User: The target is an NTP pyrophosphohydrolase MazG putative catalytic core domain-containing protein from the Parcubacteria group.

Target sequence: MTLEEFQKFIDEQDAFFRSLGKSASERERVLARTVKLSEELGELCDEVLASQGFQRAGKMETRDQNGLGDEFADVAIVTFLLAKSMNVDIMAALDRKVKKIKEKHNKQLESGSVA

Starting antibody Fv, numbered sequentially along each chain: VH: EVQLVESGGGLVQPGGSLRLSCATSGYPESIHSIHWVRQAPGKGLEWVASIKIESDSTNYNQRFKGRFTISLDKSKRTAYLQMNSLRAEDTAVYYCASEAFFALYYWGQGTLVTVSS VL: DIQMTQSPSSLSASVGDRVTITCRASQSLRGFIRIRLHWYQQKPGKAPKVLISYVSRLRSGVPSRFSGSGSGTDFTLTISSLQPEDFATYYCQHYFSRLPTFGQGTKVEIK

Computed backbone of the complex, before any changes:
């Protein structure tokens, strides 16, 4: 799956949930997605704690064998949905941030090589 | 505010099947997951299964070993519990409940399933 | 699996009594930010309802005579002055890795 395909999925999911909650305000949607992001992060943390032996996970019959990966994916999906609700172009924001980090790193390497 | 209404309980013979429904109301994105929790007469609460609204990811209590299947129809705002190979020990009131932030804040009234000859 | 054991299984008390119910986990409970241990009240013929979330957070509309505390393996629900409407069964519940686990319940009866 490409990032373009992922953004298309996010747009489709956003539209689907809007069709189900037509009476919800944009403020309510932002708050709901903010709370959901916090809960998905808590689920990811649970799987990390279990994977590192800090707390035993209960024995459950599950249909999905990629539990830790799914929790990372859930955090990403909700992050993108929240950004969309806030009218943030998250791909543009990522591009700008990555370029700034790379530029700062190149300047440090140039200073070191002069020495 | 989330409201939940269970239906589909009744009398069924051992070995039979039954499908329970949980109709939900309120704003769908405020619900993280729907759970089924059962209570045998005079006994405590026992978690059965859950399904996440956004991803349809399911989890089951191993005690039931694939006899029960949870599913969700988002357009109808209804969760289902398909119960197969029913036994007398499955006799209970079955509640659906909605999870928000790791707690089961909203519960339905329950629907009685009686498994008897 | 983490098991939750309540004590006592039942008790008889009079209106005005102080009541303490305990919930013991089979191992020390952990959470990223907060321990996900909750207390539910269930009256006969009714669905359970949340009284206290995250050990000690009282749900809106729940009387201040209810309180929760604890850490590690031991958690308590306290009713400072029992009222007639408090005769019910109380459950603790832990939540970890998408698994809610209930204690067996504590029935509070009229003496």
């Amino acid at each position: 799956m490409t990032l373009e395909e992922f953004q298309k999925f996010i747009d489709e999911q956003d539209a689907f949930f809007r069709s189900l909650g037509k009476s919800a305000s944009e403020r309510e949607r932002v708050l709901a997605r903010t709370v959901k992001l916090s809960e998905e992060l808590g689920e990811l943390c649970d799987e990390v704690l279990a994977s590192q032996g800090f707390q035993r996970a209960g024995k459950m019959e599950t249909r999905d064998q990629n539990g830790l990966g799914d929790e990372f994916a859930d955090v990403a999906i909700v992050t993108f949905l929240l950004a969309k609700s806030m009218n943030v172009d998250i791909m543009a924001a990522l591009d700008r941030k990555v370029k700034k980090i790379k530029e700062k790193h190149n300047k440090q390497l140039e200073s070191g090589s002069v020495a | 505010e989330v409201q939940l209404v269970e239906s589909g309980g009744g009398l069924v013979q051992p070995g039979g099947s039954l499908r329970l429904s949980c109709a939900t109301s309120g704003y769908p994105e405020s619900i993280h997951s729907i759970h089924w929790v059962r209570q045998a007469p005079g006994k405590g609460l026992e978690w059965v299964a859950s399904i996440k609204i956004e991803s349809d990811s399911t989890n089951y209590n191993q005690r039931f070993k694939g006899r029960f299947t949870i599913s969700l129809d988002k357009s109808k705002r209804t969760a289902y519990l398909q119960m197969n190979s029913l036994r007398a020990e499955d006799t209970a009131v079955y509640y659906c409940a909605s999870e928000a932030f790791f707690a089961l804040y909203y519960w339905g009234q329950g629907t009685l399933v009686t498994v008897s000859s | 699996d983490i098991q939750m054991t309540q004590s006592p299984s039942s008790l008889s008390a009079s209106v005005g009594d102080r009541v303490t119910i305990t919930c013991r986990a089979s191992q020390s409970l952990r959470g990223f930010i907060r321990i996900r241990l909750h207390w539910y009240q269930q009256k006969p013929g009714k669905a359970p309802k949340v009284l206290i979330s995250y050990v000690s957070r009282l749900r809106s509309g729940v009387p201040s005579r209810f309180s929760g505390s604890g850490s590690g393996t031991d958690f308590t629900l306290t009713i400072s002055s029992l009222q007639p409407e408090d005769f019910a069964t109380y459950y603790c519940q832990h939540y970890f890795s998408r698994l809610p686990t209930f204690g067996q319940g504590t029935k509070v009866e009229i003496k």

Expert: Every structure and binding outcome here is a computational prediction, and none comes from an assay.

User: Is the candidate with light R30->S and light S97->K a better binder than the starting design?

Expert: No, it is predicted to be a poorer binder, and both changes are dropped. In the starting design, light R30 in CDR-L1 rests against target F54 and Q55, while light S97 in CDR-L3 hydrogen-bonds to target E47 and, through its backbone, D46. The candidate cannot be placed reliably on the target, so its contacts offer no explanation.

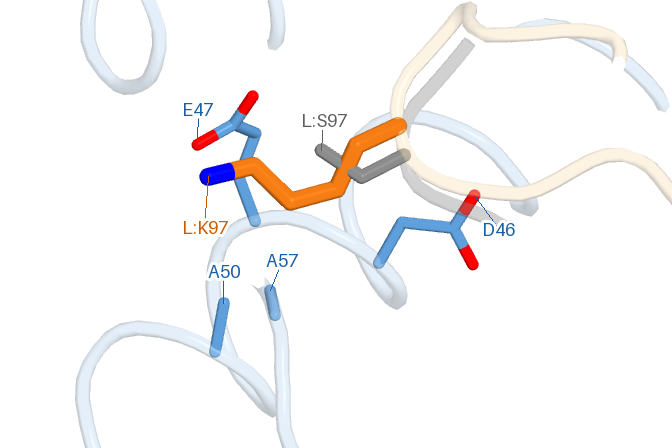
Light S97->K near target D46, E47, A50 and A57, with the old side chain gray, the new one orange and target residues blue. Dashes in these pictures mark polar contacts in a single prediction; a bond that most other predictions lack is treated as absent in the text.

User: Does heavy Y27->D hurt binding?

Expert: No, it is predicted to help, and this becomes the working design. The CDR-H1 tyrosine lies against target G21, A24 and A32 and hydrogen-bonds to R29, whereas aspartate only grazes that patch. Its charge may suit target R29, though no salt bridge appears. Heavy K74 also gains contact with target L20, and heavy E99 no longer sits near the like-charged target E39, so the benefit could be indirect.

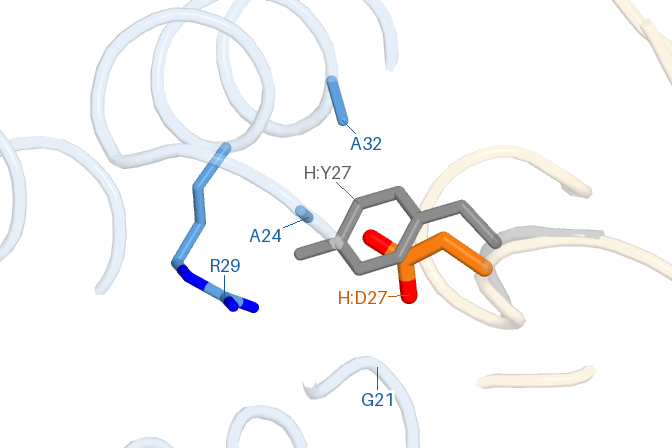
Heavy Y27->D near target G21, A24, R29 and A32.

User: Is binding gained or reduced with heavy F101->R and light L99->T?

Expert: Neither; predicted binding is about the same, and the working design stays. In CDR-H3, arginine keeps the phenylalanine's contact with target V35 and backbone hydrogen bond to E39, suggesting that the ring is dispensable. Light T99 gives up the leucine's contacts with target G58 and M60, while light S97 gains a hydrogen bond to target R63.

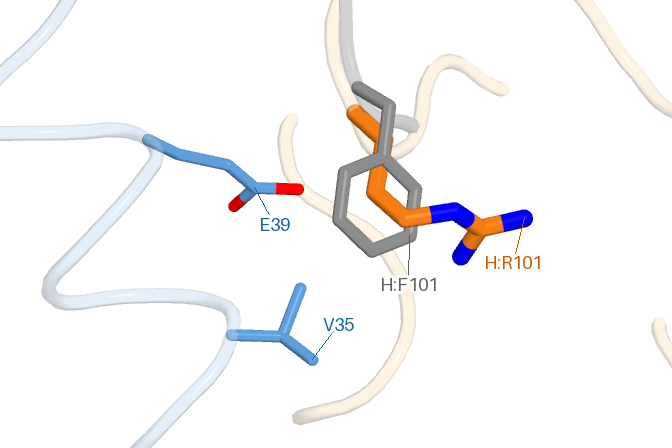
Heavy F101->R near target V35 and E39.

User: True or false: the candidate with light S28->N and light R30->L would outperform the working design.

Expert: False, the two are predicted to roughly tie, so neither change is kept. Light N28 loses the serine's backbone hydrogen bond to target Q55. Light L30, like the arginine, leans on target F54 and bonds to Q55 through its backbone, so this position seems not to need a charge.

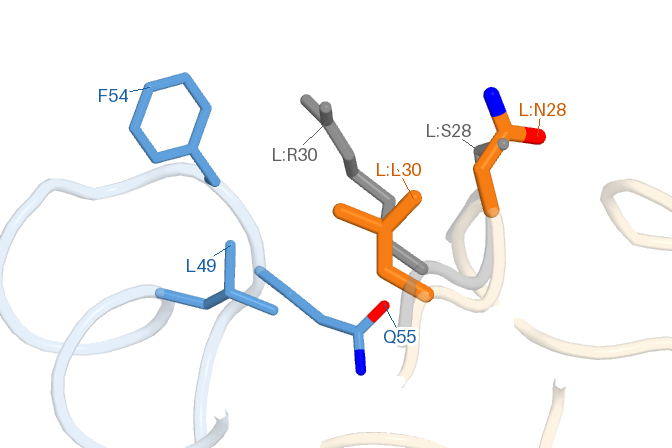
Light R30->L and S28->N near target L49, F54 and Q55.

User: Do heavy E54->L and light L99->R make a better binder?

Expert: Yes, the predictions favor this candidate, and both changes enter the working design. Heavy E54 in CDR-H2 touches target F17 but sits near the like-charged E40. Leucine removes that repulsion and settles against target D74 and V78, a plausible source of the gain. Light R99 loses the leucine's contacts with target G58 and M60 and forms no lasting replacement. The two effects cannot be separated here.

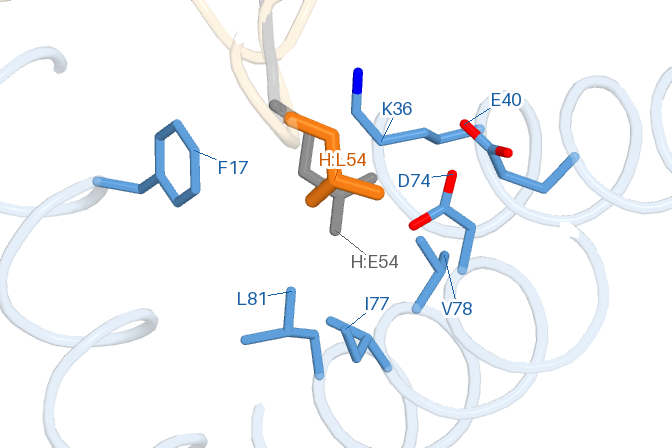
Heavy E54->L among target F17, K36, E40, D74, I77, V78 and L81.

User: Do heavy I53->K and light Q27->E hurt binding?

Expert: Yes, predicted binding suffers badly, and both are discarded. Heavy I53 brushes target F17, while lysine makes no lasting contact, and neighboring heavy L54 loses target V78. Light E27 forfeits the glutamine's hydrogen bond to the backbone of target R56, perhaps because a carboxylate cannot donate one. Either change could be responsible.

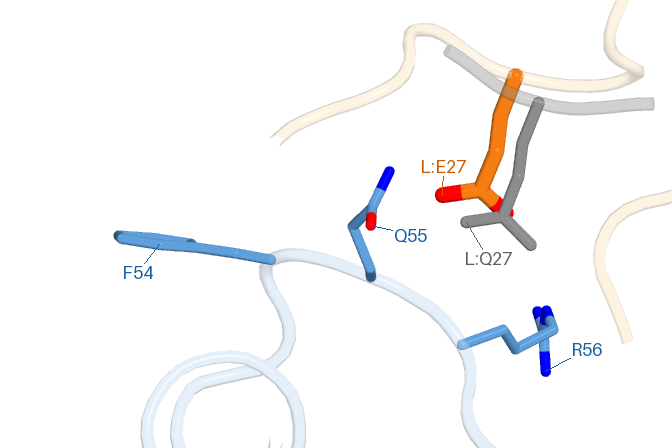
Light Q27->E near target F54, Q55 and R56.

User: Is binding gained or reduced with light R99->G?

Expert: Reduced, according to the predictions, so the arginine stays. Neither residue holds a stable contact with the target, but adjacent light R98 shifts. It leaves target E43 and forms a salt bridge with E47, close to the like-charged R63. Glycine may make CDR-L3 too flexible to hold its arrangement.

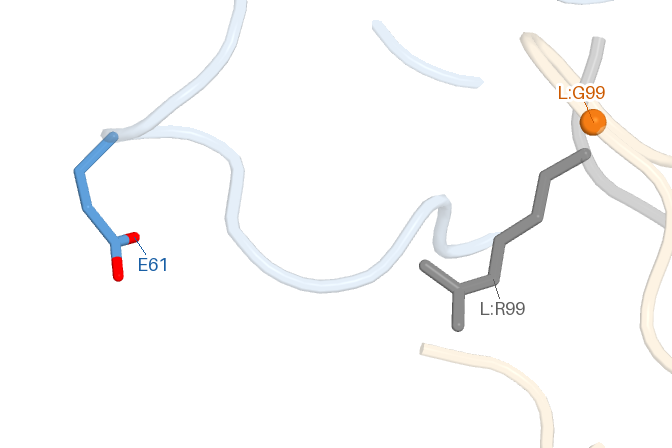
Light R99->G near target E61.

User: True or false: light R30->K would outperform the working design.

Expert: False, the prediction is a near tie, and the arginine remains. Lysine loses the arginine's contact and hydrogen bond with target F54, but rests against Q55 and keeps the backbone hydrogen bond to it. Leucine keeps that bond too, so it may matter more than the particular side chain.

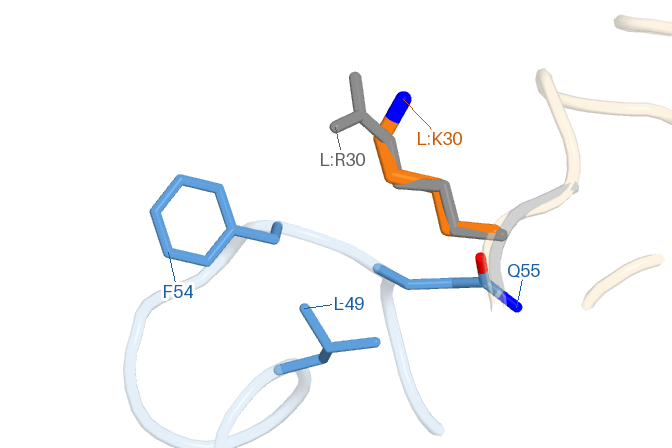
Light R30->K near target L49, F54 and Q55.

User: Is the version with heavy D27->N and heavy T58->I a better binder?

Expert: No, they are predicted to be on par, and the working design stands. Heavy N27, like the aspartate, only skims target G21 and A24, which argues against the negative charge being essential. Heavy I58 lacks the threonine's hydroxyl, trading a hydrogen bond to target D64 for a faint touch on T62.

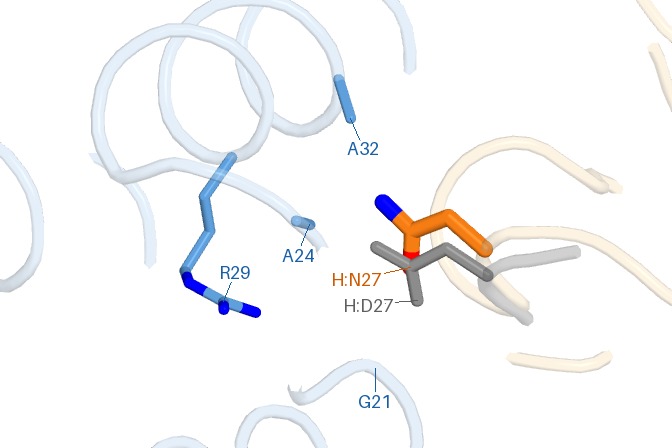
Heavy D27->N near target G21, A24, R29 and A32.

User: Do heavy D27->Y, heavy A100->K and heavy F101->L hurt binding?

Expert: No, together they are predicted to help, and all join the working design. Heavy Y27 again covers target G21, A24 and A32 and hydrogen-bonds to R29. Heavy K100 reaches target V35, where alanine only grazes E39, and its charge may suit this acidic area. Heavy L101 preserves the phenylalanine's contacts with target V35 and E39. Since removing the tyrosine is favorable earlier, the gain may come from CDR-H3 or from the combination.

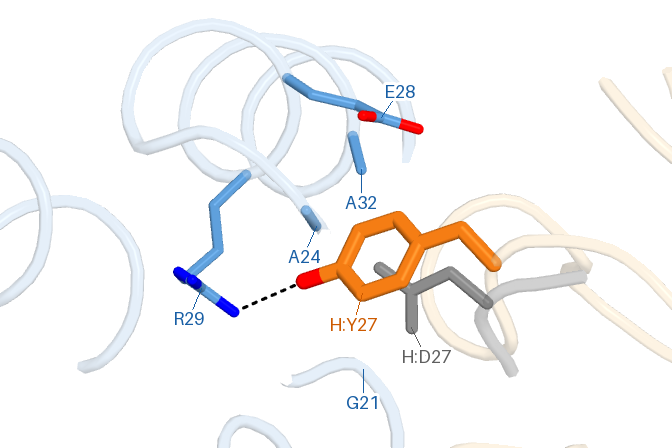
Heavy D27->Y near target G21, A24, E28, R29 and A32.

User: Is binding gained or reduced with heavy L54->D and light R36->H?

Expert: Sharply reduced in the predictions, so neither is kept. Heavy D54 forms a salt bridge with target K36, but abandons the leucine's contacts with D74 and V78 and puts a negative charge back beside E40. Light H36, shorter and mostly neutral, loses the arginine's salt bridge with target D46 and hydrogen bond to the G42 backbone. Both changes plausibly contribute.

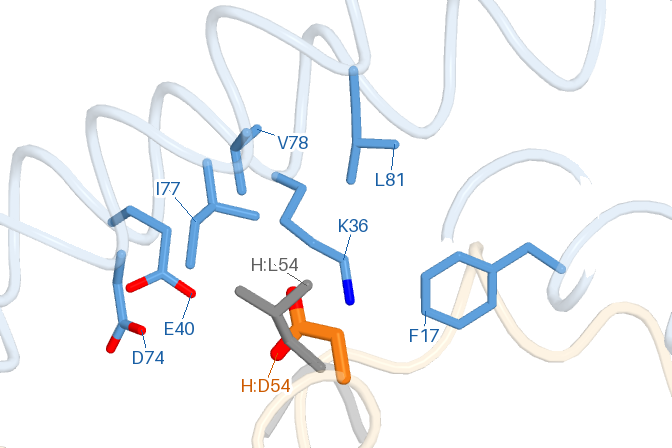
Heavy L54->D among target F17, K36, E40, D74, I77, V78 and L81.

User: True or false: the candidate with heavy S30->A, light S97->N and light R98->G would outperform the working design.

Expert: False, it is predicted to underperform and is set aside. Heavy A30 just brushes target A32, as the serine does. Light N97 keeps the backbone hydrogen bond to target D46 and touches A57, but loses the bond to E47. Light G98 gives up the arginine's contact with target E43. Removing a positive side chain from this acidic helix may be costly, though that change is not isolated.

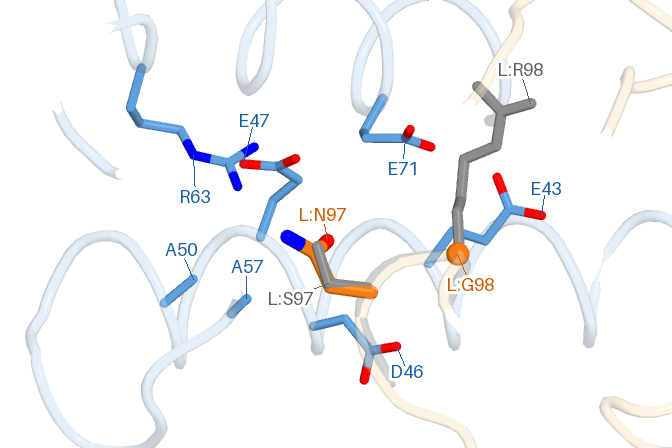
Light S97->N and R98->G near target E43, D46, E47, A50, A57, R63 and E71.

User: Do heavy P28->L and heavy A103->I give a better binder?

Expert: Yes, it is the better binder in the predictions and becomes the working design. Heavy L28 grazes target L20 just as the proline does, and neither residue at heavy 103 engages the target. Heavy E99 is no longer close to the like-charged target E43, but heavy H32 loses a hydrogen bond to target E39. The contacts do not clearly explain the gain.

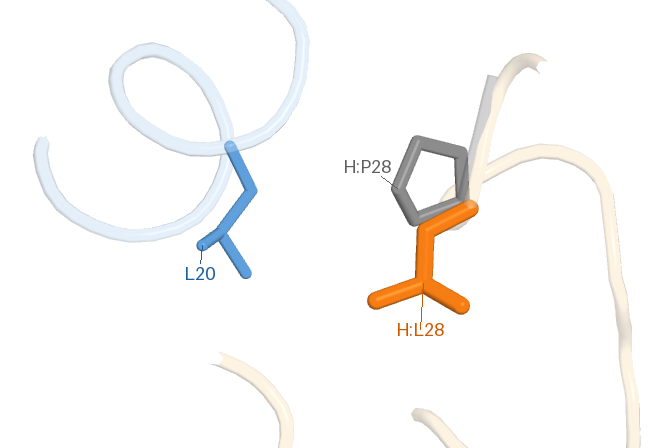
Heavy P28->L near target L20.

User: Do light Y95->N, light S97->A and light P100->Y hurt binding?

Expert: No, predicted binding is essentially unchanged, and the working design stays. Light 95 and 100 make no lasting target contact before or after. Light A97 keeps the backbone hydrogen bond to target D46 and loses the bond to E47, so the serine's hydroxyl looks expendable, although new contacts from heavy L54 to target K36 and E40 could mask a cost.

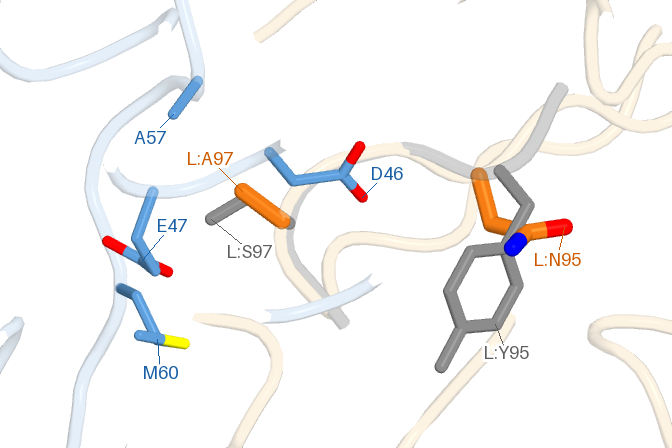
Light S97->A and Y95->N near target D46, E47, A57 and M60.

User: Is binding gained or reduced with heavy L54->T, heavy L101->S and light Q27->L?

Expert: The modelled binding is reduced, and all three are dropped. The smaller heavy T54 leaves target D74 and V78 and only skims Q13, F17 and K36. Heavy S101 retains the backbone bond to target E39 but no longer reaches V35. Light L27 touches target R56 but lacks the glutamine's hydrogen bonds to Q55 and the R56 backbone. Each loses something, so none can be singled out.

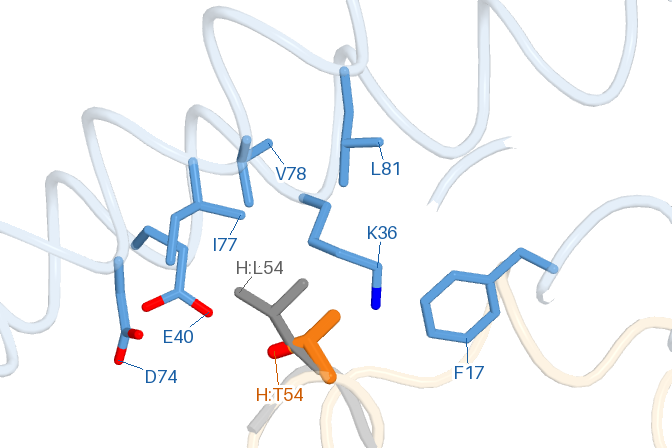
Heavy L54->T among target F17, K36, E40, D74, I77, V78 and L81.

User: True or false: heavy I53->W would outperform the working design.

Expert: False, it is expected to underperform, so the isoleucine stays. Tryptophan touches target F17 as faintly as isoleucine does, while heavy L54 moves off target D74 and V78 toward F17 and I77. The bulky ring probably disturbs CDR-H2, echoing the loss of target V78 in the candidate with heavy K53.

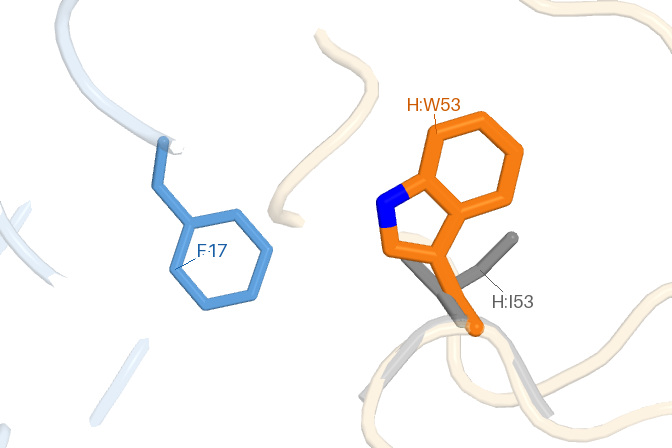
Heavy I53->W near target F17.

User: Which design is best overall, and what does this target want from a binder?

Expert: The best is the working design, predicted to bind far better than the start, with a confidently modelled interface. It carries heavy P28->L, E54->L, A100->K, F101->L and A103->I, plus light L99->R.

Its sequence is: VH: EVQLVESGGGLVQPGGSLRLSCATSGYLESIHSIHWVRQAPGKGLEWVASIKILSDSTNYNQRFKGRFTISLDKSKRTAYLQMNSLRAEDTAVYYCASEKLFILYYWGQGTLVTVSS VL: DIQMTQSPSSLSASVGDRVTITCRASQSLRGFIRIRLHWYQQKPGKAPKVLISYVSRLRSGVPSRFSGSGSGTDFTLTISSLQPEDFATYYCQHYFSRRPTFGQGTKVEIK

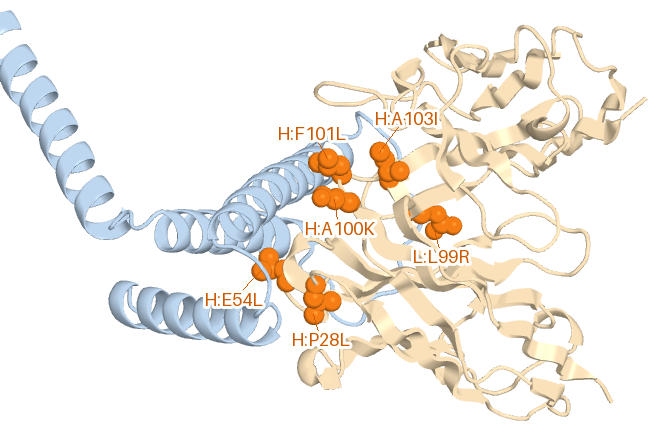
The whole final complex, with the target pale blue, the binder pale orange and side chains that differ from the start as orange spheres.

The predictions favor positive side chains facing the target's acidic helices: heavy K52 at target E40, E43, E71 and D74, light R36 at target D46, and light R98 at target E43. They also favor leucine at heavy 54 against target V78, a side chain at heavy 101 long enough to reach target V35, and glutamine at light 27 to hydrogen-bond with target Q55 and R56. Heavy E29 pairs with target R33, heavy F102 covers target E39 and G42, and light F96 rests on target L49 and A50, though these positions and heavy K52 are never varied. Heavy 27 and light 30 appear more tolerant.

The predictions disfavor tryptophan at heavy 53 and glycine at light 99, where neighboring residues shift. On the weaker evidence of combined changes, they also argue against acidic or small residues at heavy 54, lysine at heavy 53, and removing light R36 or R98.